Side-chain changes in an antibody Fv against pyrroline-5-carboxylate reductase

The target was pyrroline-5-carboxylate reductase from Enterobacteriaceae, possibly just one domain of it: MDKKIGFIGCGNMGKAILGGLIASGQVQPGQIWVYTPSPDKVAALRDQYGINAASSAQEVAQIADIVFGAVKPGIMTKSAGRYRLQPE

The starting Fv, with its heavy chain (HC) and light chain (LC) each numbered sequentially, was: VH: EVQLVESGAEVKKPGSSVKVSCKASGDILSTIALSWVRQAPGQGLEWMGGIFPIIKFTNYAQKFQGRVTITADESTSTAYMELSSLRSEDTAVYYCARVLFFDSSSDGYIAALDVWGQGTTVTVSS VL: QSALTQPASVSGSLGQSVTISCTGSSSDIGGGNGVSWYQQHPGKAPNLMIYDTNRASGVSNRFSGSKSGNTASLTISGLQAEDEADYYCSSPGSVLGVVFGGGTKLTVL

Co-folded model of the target and the binder:
Amino acid sequence: MDKKIGFIGCGNMGKAILGGLIASGQVQPGQIWVYTPSPDKVAALRDQYGINAASSAQEVAQIADIVFGAVKPGIMTKSAGRYRLQPE
Amino acid sequence: EVQLVESGAEVKKPGSSVKVSCKASGDILSTIALSWVRQAPGQGLEWMGGIFPIIKFTNYAQKFQGRVTITADESTSTAYMELSSLRSEDTAVYYCARVLFFDSSSDGYIAALDVWGQGTTVTVSS
Amino acid sequence: QSALTQPASVSGSLGQSVTISCTGSSSDIGGGNGVSWYQQHPGKAPNLMIYDTNRASGVSNRFSGSKSGNTASLTISGLQAEDEADYYCSSPGSVLGVVFGGGTKLTVL
Repeated sequence: MDKKIGFIGCGNMGKAILGGLIASGQVQPGQIWVYTPSPDKVAALRDQYGINAASSAQEVAQIADIVFGAVKPGIMTKSAGRYRLQPE
Repeated sequence: EVQLVESGAEVKKPGSSVKVSCKASGDILSTIALSWVRQAPGQGLEWMGGIFPIIKFTNYAQKFQGRVTITADESTSTAYMELSSLRSEDTAVYYCARVLFFDSSSDGYIAALDVWGQGTTVTVSS
Repeated sequence: QSALTQPASVSGSLGQSVTISCTGSSSDIGGGNGVSWYQQHPGKAPNLMIYDTNRASGVSNRFSGSKSGNTASLTISGLQAEDEADYYCSSPGSVLGVVFGGGTKLTVL
């Protein structure tokens, strides 16, 4: 699997999914881009897991084929691949 | 509205394999996460494994690691669970269910199986 | 990994309230994970009733969920005959995974 995976926001649920994907070995850290409003959180995730730190939600949306998190419909520019992680 | 329809009942001999299907309708299979849960007669619910079809990510309960394989065929909107090396204690109803995830206000999260298939009875007997 | 402990059975009379407990560890319920509750009638698939403290769509407000420490509770008020069923709690395990309690048989007297 060579799809690029994005996280816009990385709360408790995001961290659980990200960590689980990497720990399984089925997804490589280099396939993952993360943006959070806290640069320290993204830097910590990059240092711990080797994921790509993004500087904006728009950067994630432009790079990723699939986006996790609470995203608005207009952010998904490349594919219909989105996951509803929370109820509306 | 997502609906999950499972394949029909199976009677199997010890040592064989069974492959149960779960067809999703009302949504695209690749946009949902699925789990497989079984229930032996008179017993509780037991999680076996799950799949994120869009990224082909699978995870299995340690008890079933090496015997269970979960796959998805997006062209037919169908997921499959195959259990090998069957024994009499594998006699159970096998459910597929959609998994939704929610944040919590603390360090944890919530997982909910909100849509269930009708169940597939698998009987293992000689 | 973590086992969730439920009483094997509970009972209550029509119109009364009952509470079903679900006790885990500090790494499950006590660590902030939410508990989901499922109702199962004989011969039927389970049905999601509660996720954390929220009711699933279409579930009566007679059903409520709460959590304190390592214990989650499902409370059913105004017991009706159709509430007689098996009830399971669950909490998250590994990604995509859940851990179920052993189940509680509710008898309505």

All structures and effects on binding described here came from computation, with nothing measured.

The first step, HC F57L+D103N, gave a predicted loss of binding against the starting design. HC F57 in CDR-H2 had rested on target G20, L21, S24 and Q26, while HC D103 in CDR-H3 had hydrogen-bonded to the backbone of target M13. The variant could not be placed reliably on the target. Losing either the ring or the charge could have been responsible, and the starting design remained the running best.

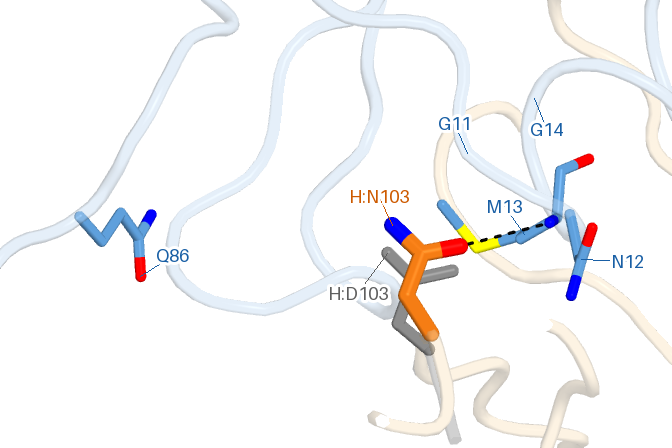
HC D103N is shown with target G11, N12, M13, G14 and Q86, the old side chain in gray, the new one in orange and the target residues in blue. Here and below, any dashes link polar atoms that lie close in one sampled model; the text goes by what most predictions agree on, which may be fewer bonds.

With HC I54D+F102G, the Fv was predicted to bind more tightly. In CDR-H2, HC position 54 exchanged packing against target I66 for a salt bridge to target K78. In CDR-H3, HC F102 had leaned on target Q86, whereas glycine only grazed target M13 and P73. The pose shifted, HC I55 left target L21 and reached K3, and HC F101 gained a main-chain hydrogen bond with target G74. Glycine's flexibility may have let its neighbor make that bond, but neither change could be credited alone. Both were carried forward.

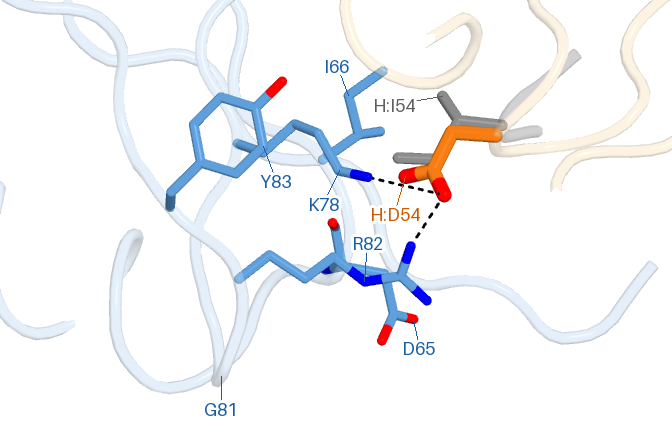
HC I54D is shown with nearby target residues, including D65, I66 and K78.

HC T31Y+F101D brought a predicted loss against this new running best and was dropped. HC T31 in CDR-H1 had brushed target I75, M76 and K78, and the tyrosine lay against target A80 in a shifted pose. HC F101 had covered target M13 and I17; aspartate kept only M13, and its main-chain hydrogen bond moved from target G74 to M76. New contacts from HC D54 to target K3 and HC D103 to target G11 did not compensate. A carboxylate probably suited that hydrophobic patch poorly, though the tyrosine may have shared the blame.

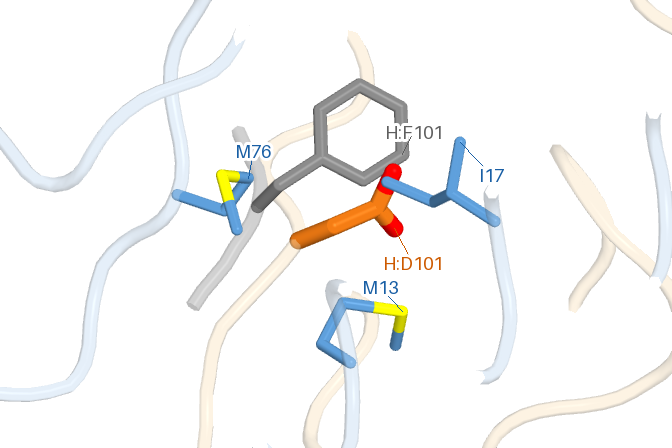
HC F101D is shown with target M13, I17 and M76.

HC D27T left predicted binding about the same and was not kept. Neither residue at this CDR-H1 position made a lasting contact with the target. The pose moved and HC F101 lost its hydrogen bond with target G74, which suggested that this bond was dispensable.

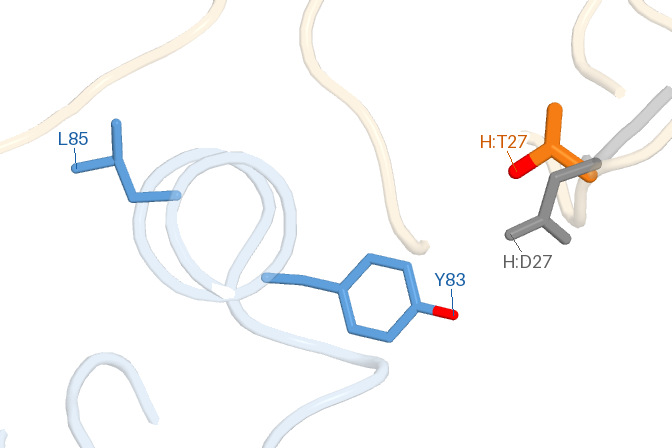
HC D27T is shown with target Y83 and L85.

Next door, HC I28Y made no appreciable difference to the prediction. The isoleucine had not engaged the target steadily, and neither did the larger aromatic ring, so the running best stood.

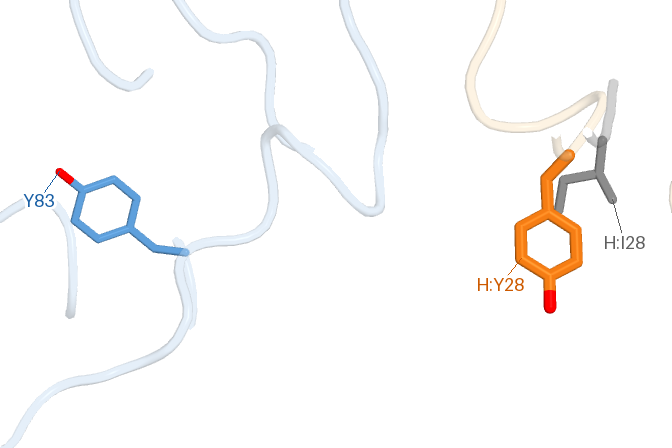
HC I28Y is shown with target Y83.

HC G108N, in CDR-H3, was also predicted to be neutral and was set aside. The glycine had just skimmed target N12, and asparagine found no stable partner. Elsewhere, HC D54 gained a salt bridge to target K3 and HC D103 settled against target M13, while HC I55 came off target I66. These rearrangements may have cancelled out.

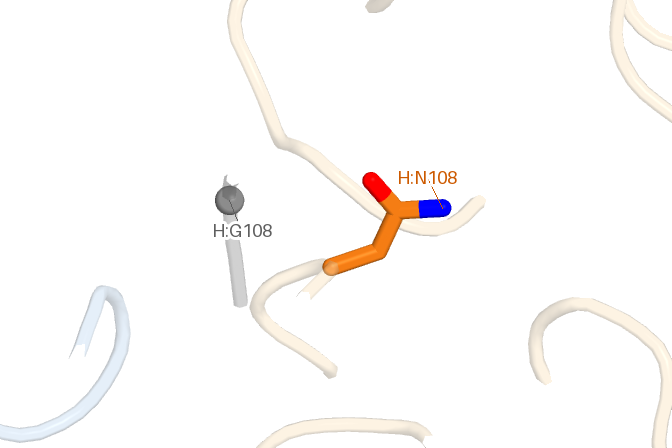
HC G108N is shown with the old binder laid onto the new pose and no target residue near enough to draw.

The HC F101V variant was predicted to bind more weakly, so phenylalanine stayed. Valine touched target M13 and M76, but lacked the contact with target I17 and the hydrogen bond with G74. The loss came despite a salt bridge from HC D54 to target K3 and added packing of HC D103 against target G11 and N12. Hydrophobicity alone seemed insufficient here: like aspartate, valine was probably too short to span target M13 and I17.

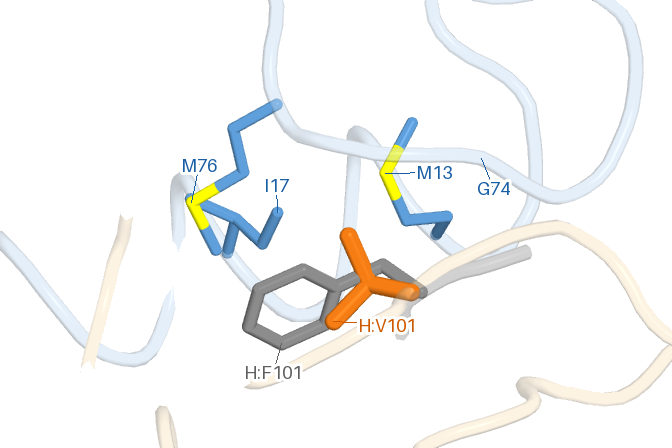
HC F101V is shown with target M13, I17, G74 and M76.

HC I28M produced neither a predicted gain nor a loss and was not retained. The flexible methionine made no persistent target contact, just like isoleucine and tyrosine at that position.

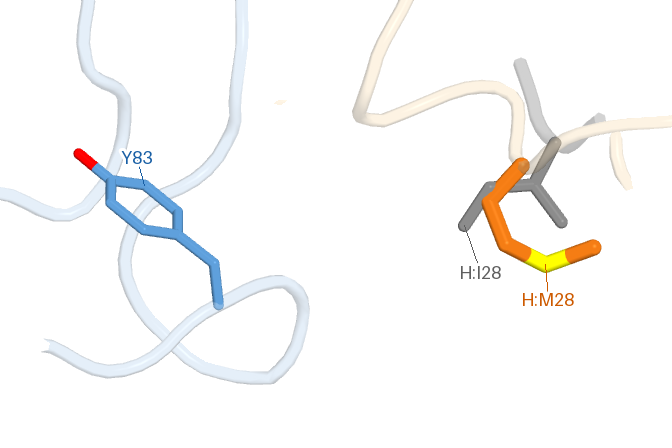
HC I28M is shown with target Y83.

HC I55E caused a large predicted loss and was discarded. This CDR-H2 isoleucine had nestled among target M1, K3, I5 and I66, and with glutamate no trustworthy binding pose emerged. Despite the lysine, that surface was mostly nonpolar, so the likely cost was stripping water from a charge where a hydrocarbon had fitted.

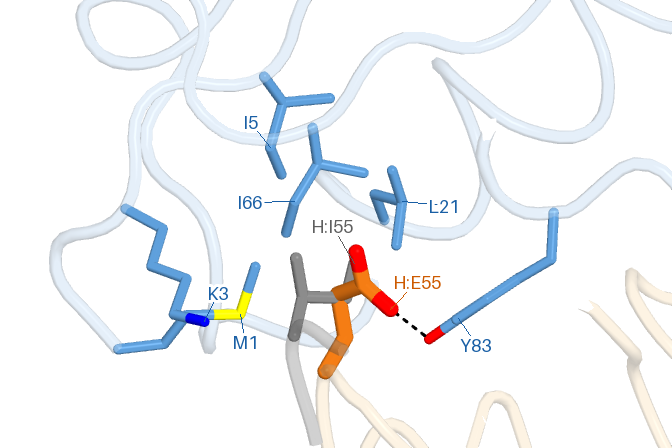
HC I55E is shown with surrounding target residues, including M1, K3, I5 and I66.

After HC D107S, predicted binding was essentially unchanged, and the running best kept its aspartate. Both versions of this CDR-H3 residue made a backbone hydrogen bond with target N12, which apparently did not need the charge. The pose shifted and the bond between HC F101 and target G74 disappeared, again without an evident penalty.

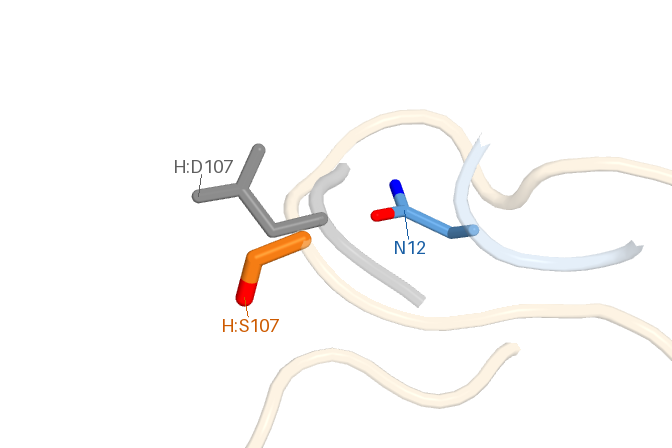
HC D107S is shown with target N12.

With HC D103A, the Fv was predicted to bind far more weakly, and the change was rejected. The aspartate had hydrogen-bonded to the backbone of target N12 and M13, while the alanine variant had no dependable pose. Those target residues lay at the start of a helix, where free amide groups and a partial positive charge typically welcome a carboxylate. Alanine could not cap the helix that way, and the neutral asparagine of the first step may have done so less well.

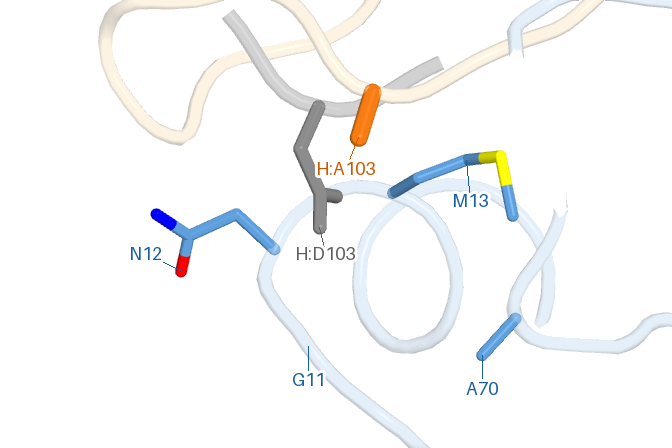
HC D103A is shown with target G11, N12, M13 and A70.

HC Y109W gave a predicted gain and entered the running best. This CDR-H3 side chain lay against target M13 and A16 both before and after, so no new partner explained the result. The broader indole may simply have covered that nonpolar helix face more fully.

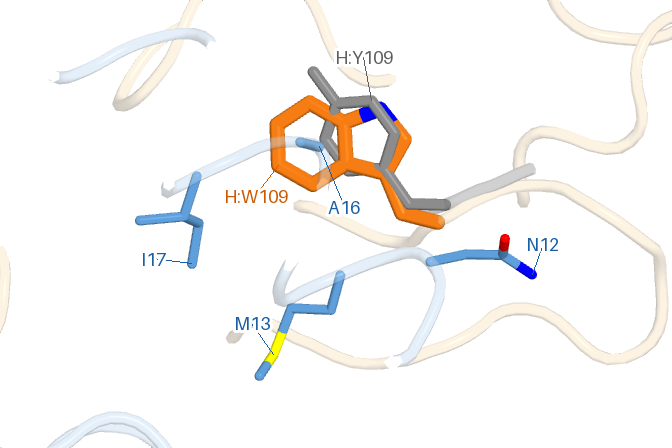
HC Y109W is shown with target N12, M13, A16 and I17.

HC F57L, this time alone, led to a large predicted loss and was not kept. The phenyl ring had stretched across target L21, S24 and Q26, at the end of the same helix and into the following loop. Leucine contacted target M1 and L21 instead, the pose shifted, and HC F52 lost its own packing against target L21. The ring thus appeared both to cover its patch and to hold the rest of CDR-H2 in position.

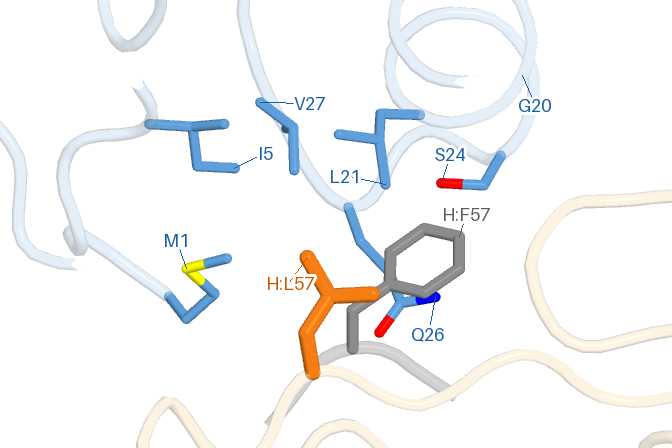
HC F57L is shown with neighboring target residues, including M1, L21, S24 and Q26.

The HC I32P variant was predicted to bind more tightly and became the running best. In this comparison neither residue contacted the target consistently, but the pose moved and HC F57 picked up target M1. The contacts did not really explain the gain, although proline may have restricted CDR-H1 to a favorable shape.

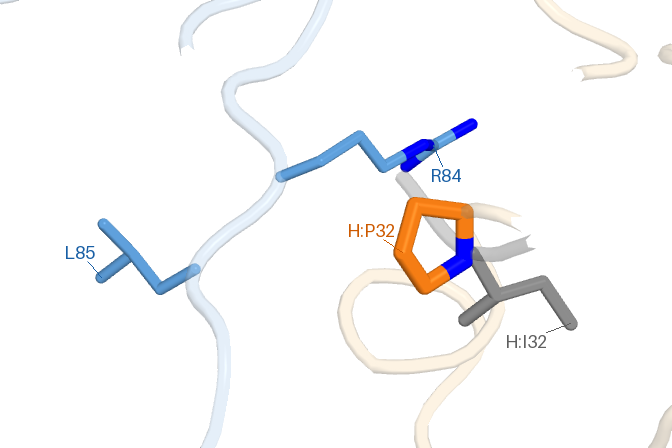
HC I32P is shown with target R84 and L85.

HC D54I, which restored the starting residue, gave a predicted gain and was kept. By then the aspartate no longer had its salt bridge to target K78 and only grazed target K3. Isoleucine packed against target T77, and HC L29 gained a backbone hydrogen bond to that threonine and packing against target K78. In exchange, HC I55 lost target I66 and HC F57 lost target M1. An unpaired carboxylate was presumably worth less than a nonpolar contact. The earlier paired gain may therefore have come from HC F102G, or aspartate may have been useful only in the earlier pose.

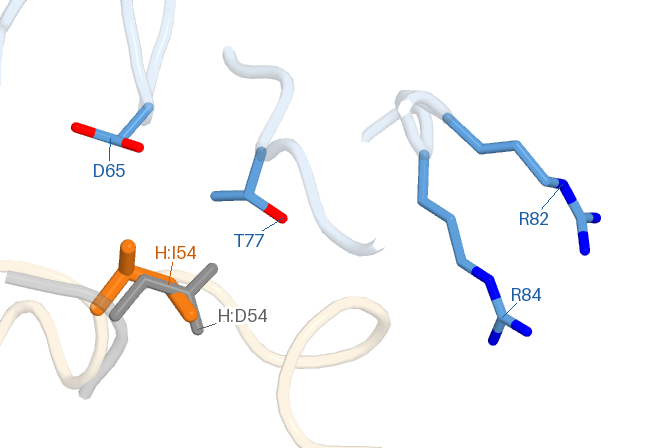
HC D54I is shown with target D65, T77, R82 and R84.

The best design overall carried HC I32P+F102G+Y109W and was predicted to bind far more tightly than the start, with a confidently modelled interface: VH: EVQLVESGAEVKKPGSSVKVSCKASGDILSTPALSWVRQAPGQGLEWMGGIFPIIKFTNYAQKFQGRVTITADESTSTAYMELSSLRSEDTAVYYCARVLFGDSSSDGWIAALDVWGQGTTVTVSS VL: QSALTQPASVSGSLGQSVTISCTGSSSDIGGGNGVSWYQQHPGKAPNLMIYDTNRASGVSNRFSGSKSGNTASLTISGLQAEDEADYYCSSPGSVLGVVFGGGTKLTVL

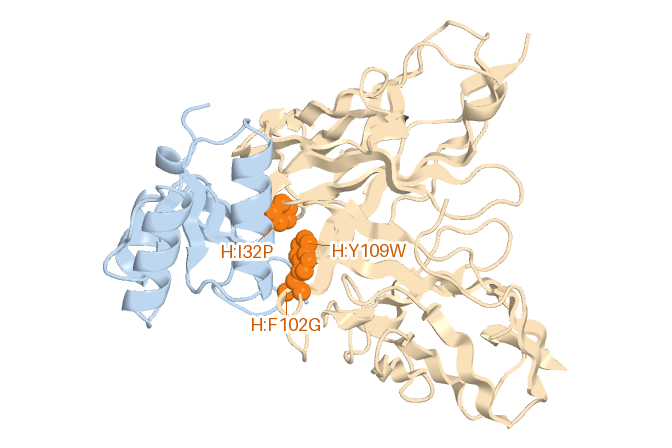
The whole final complex is shown with the target in pale blue, the binder in pale orange and the side chains that differ from the start as orange spheres.

Taken together, the predictions favored a binder that laid large aromatic rings along the target helix from N12 to S24. In the final model these were HC F101 on target M13, I17 and nearby I75, HC W109 on target M13 and A16, and HC F57 on target L21, S24 and Q26. HC F52 and LC V95 also touched that helix but were never varied. The predictions further favored an aspartate at HC 103 to meet the backbone of target N12 and M13, and a hydrophobic side chain at HC 55 against target K3 and I5.

Around that core, they favored proline at HC 32, which in the final model rested on target I75 and Q86, and in that setting isoleucine at HC 54. Glycine at HC 102 belonged to the best design but was never tested alone, while HC 27, 28, 107 and 108 were indifferent to the changes tried. The things to avoid, by these predictions, were shrinking the rings at HC 57 or 101, removing the carboxylate at HC 103, and putting a negative charge at HC 55 or, probably, HC 101.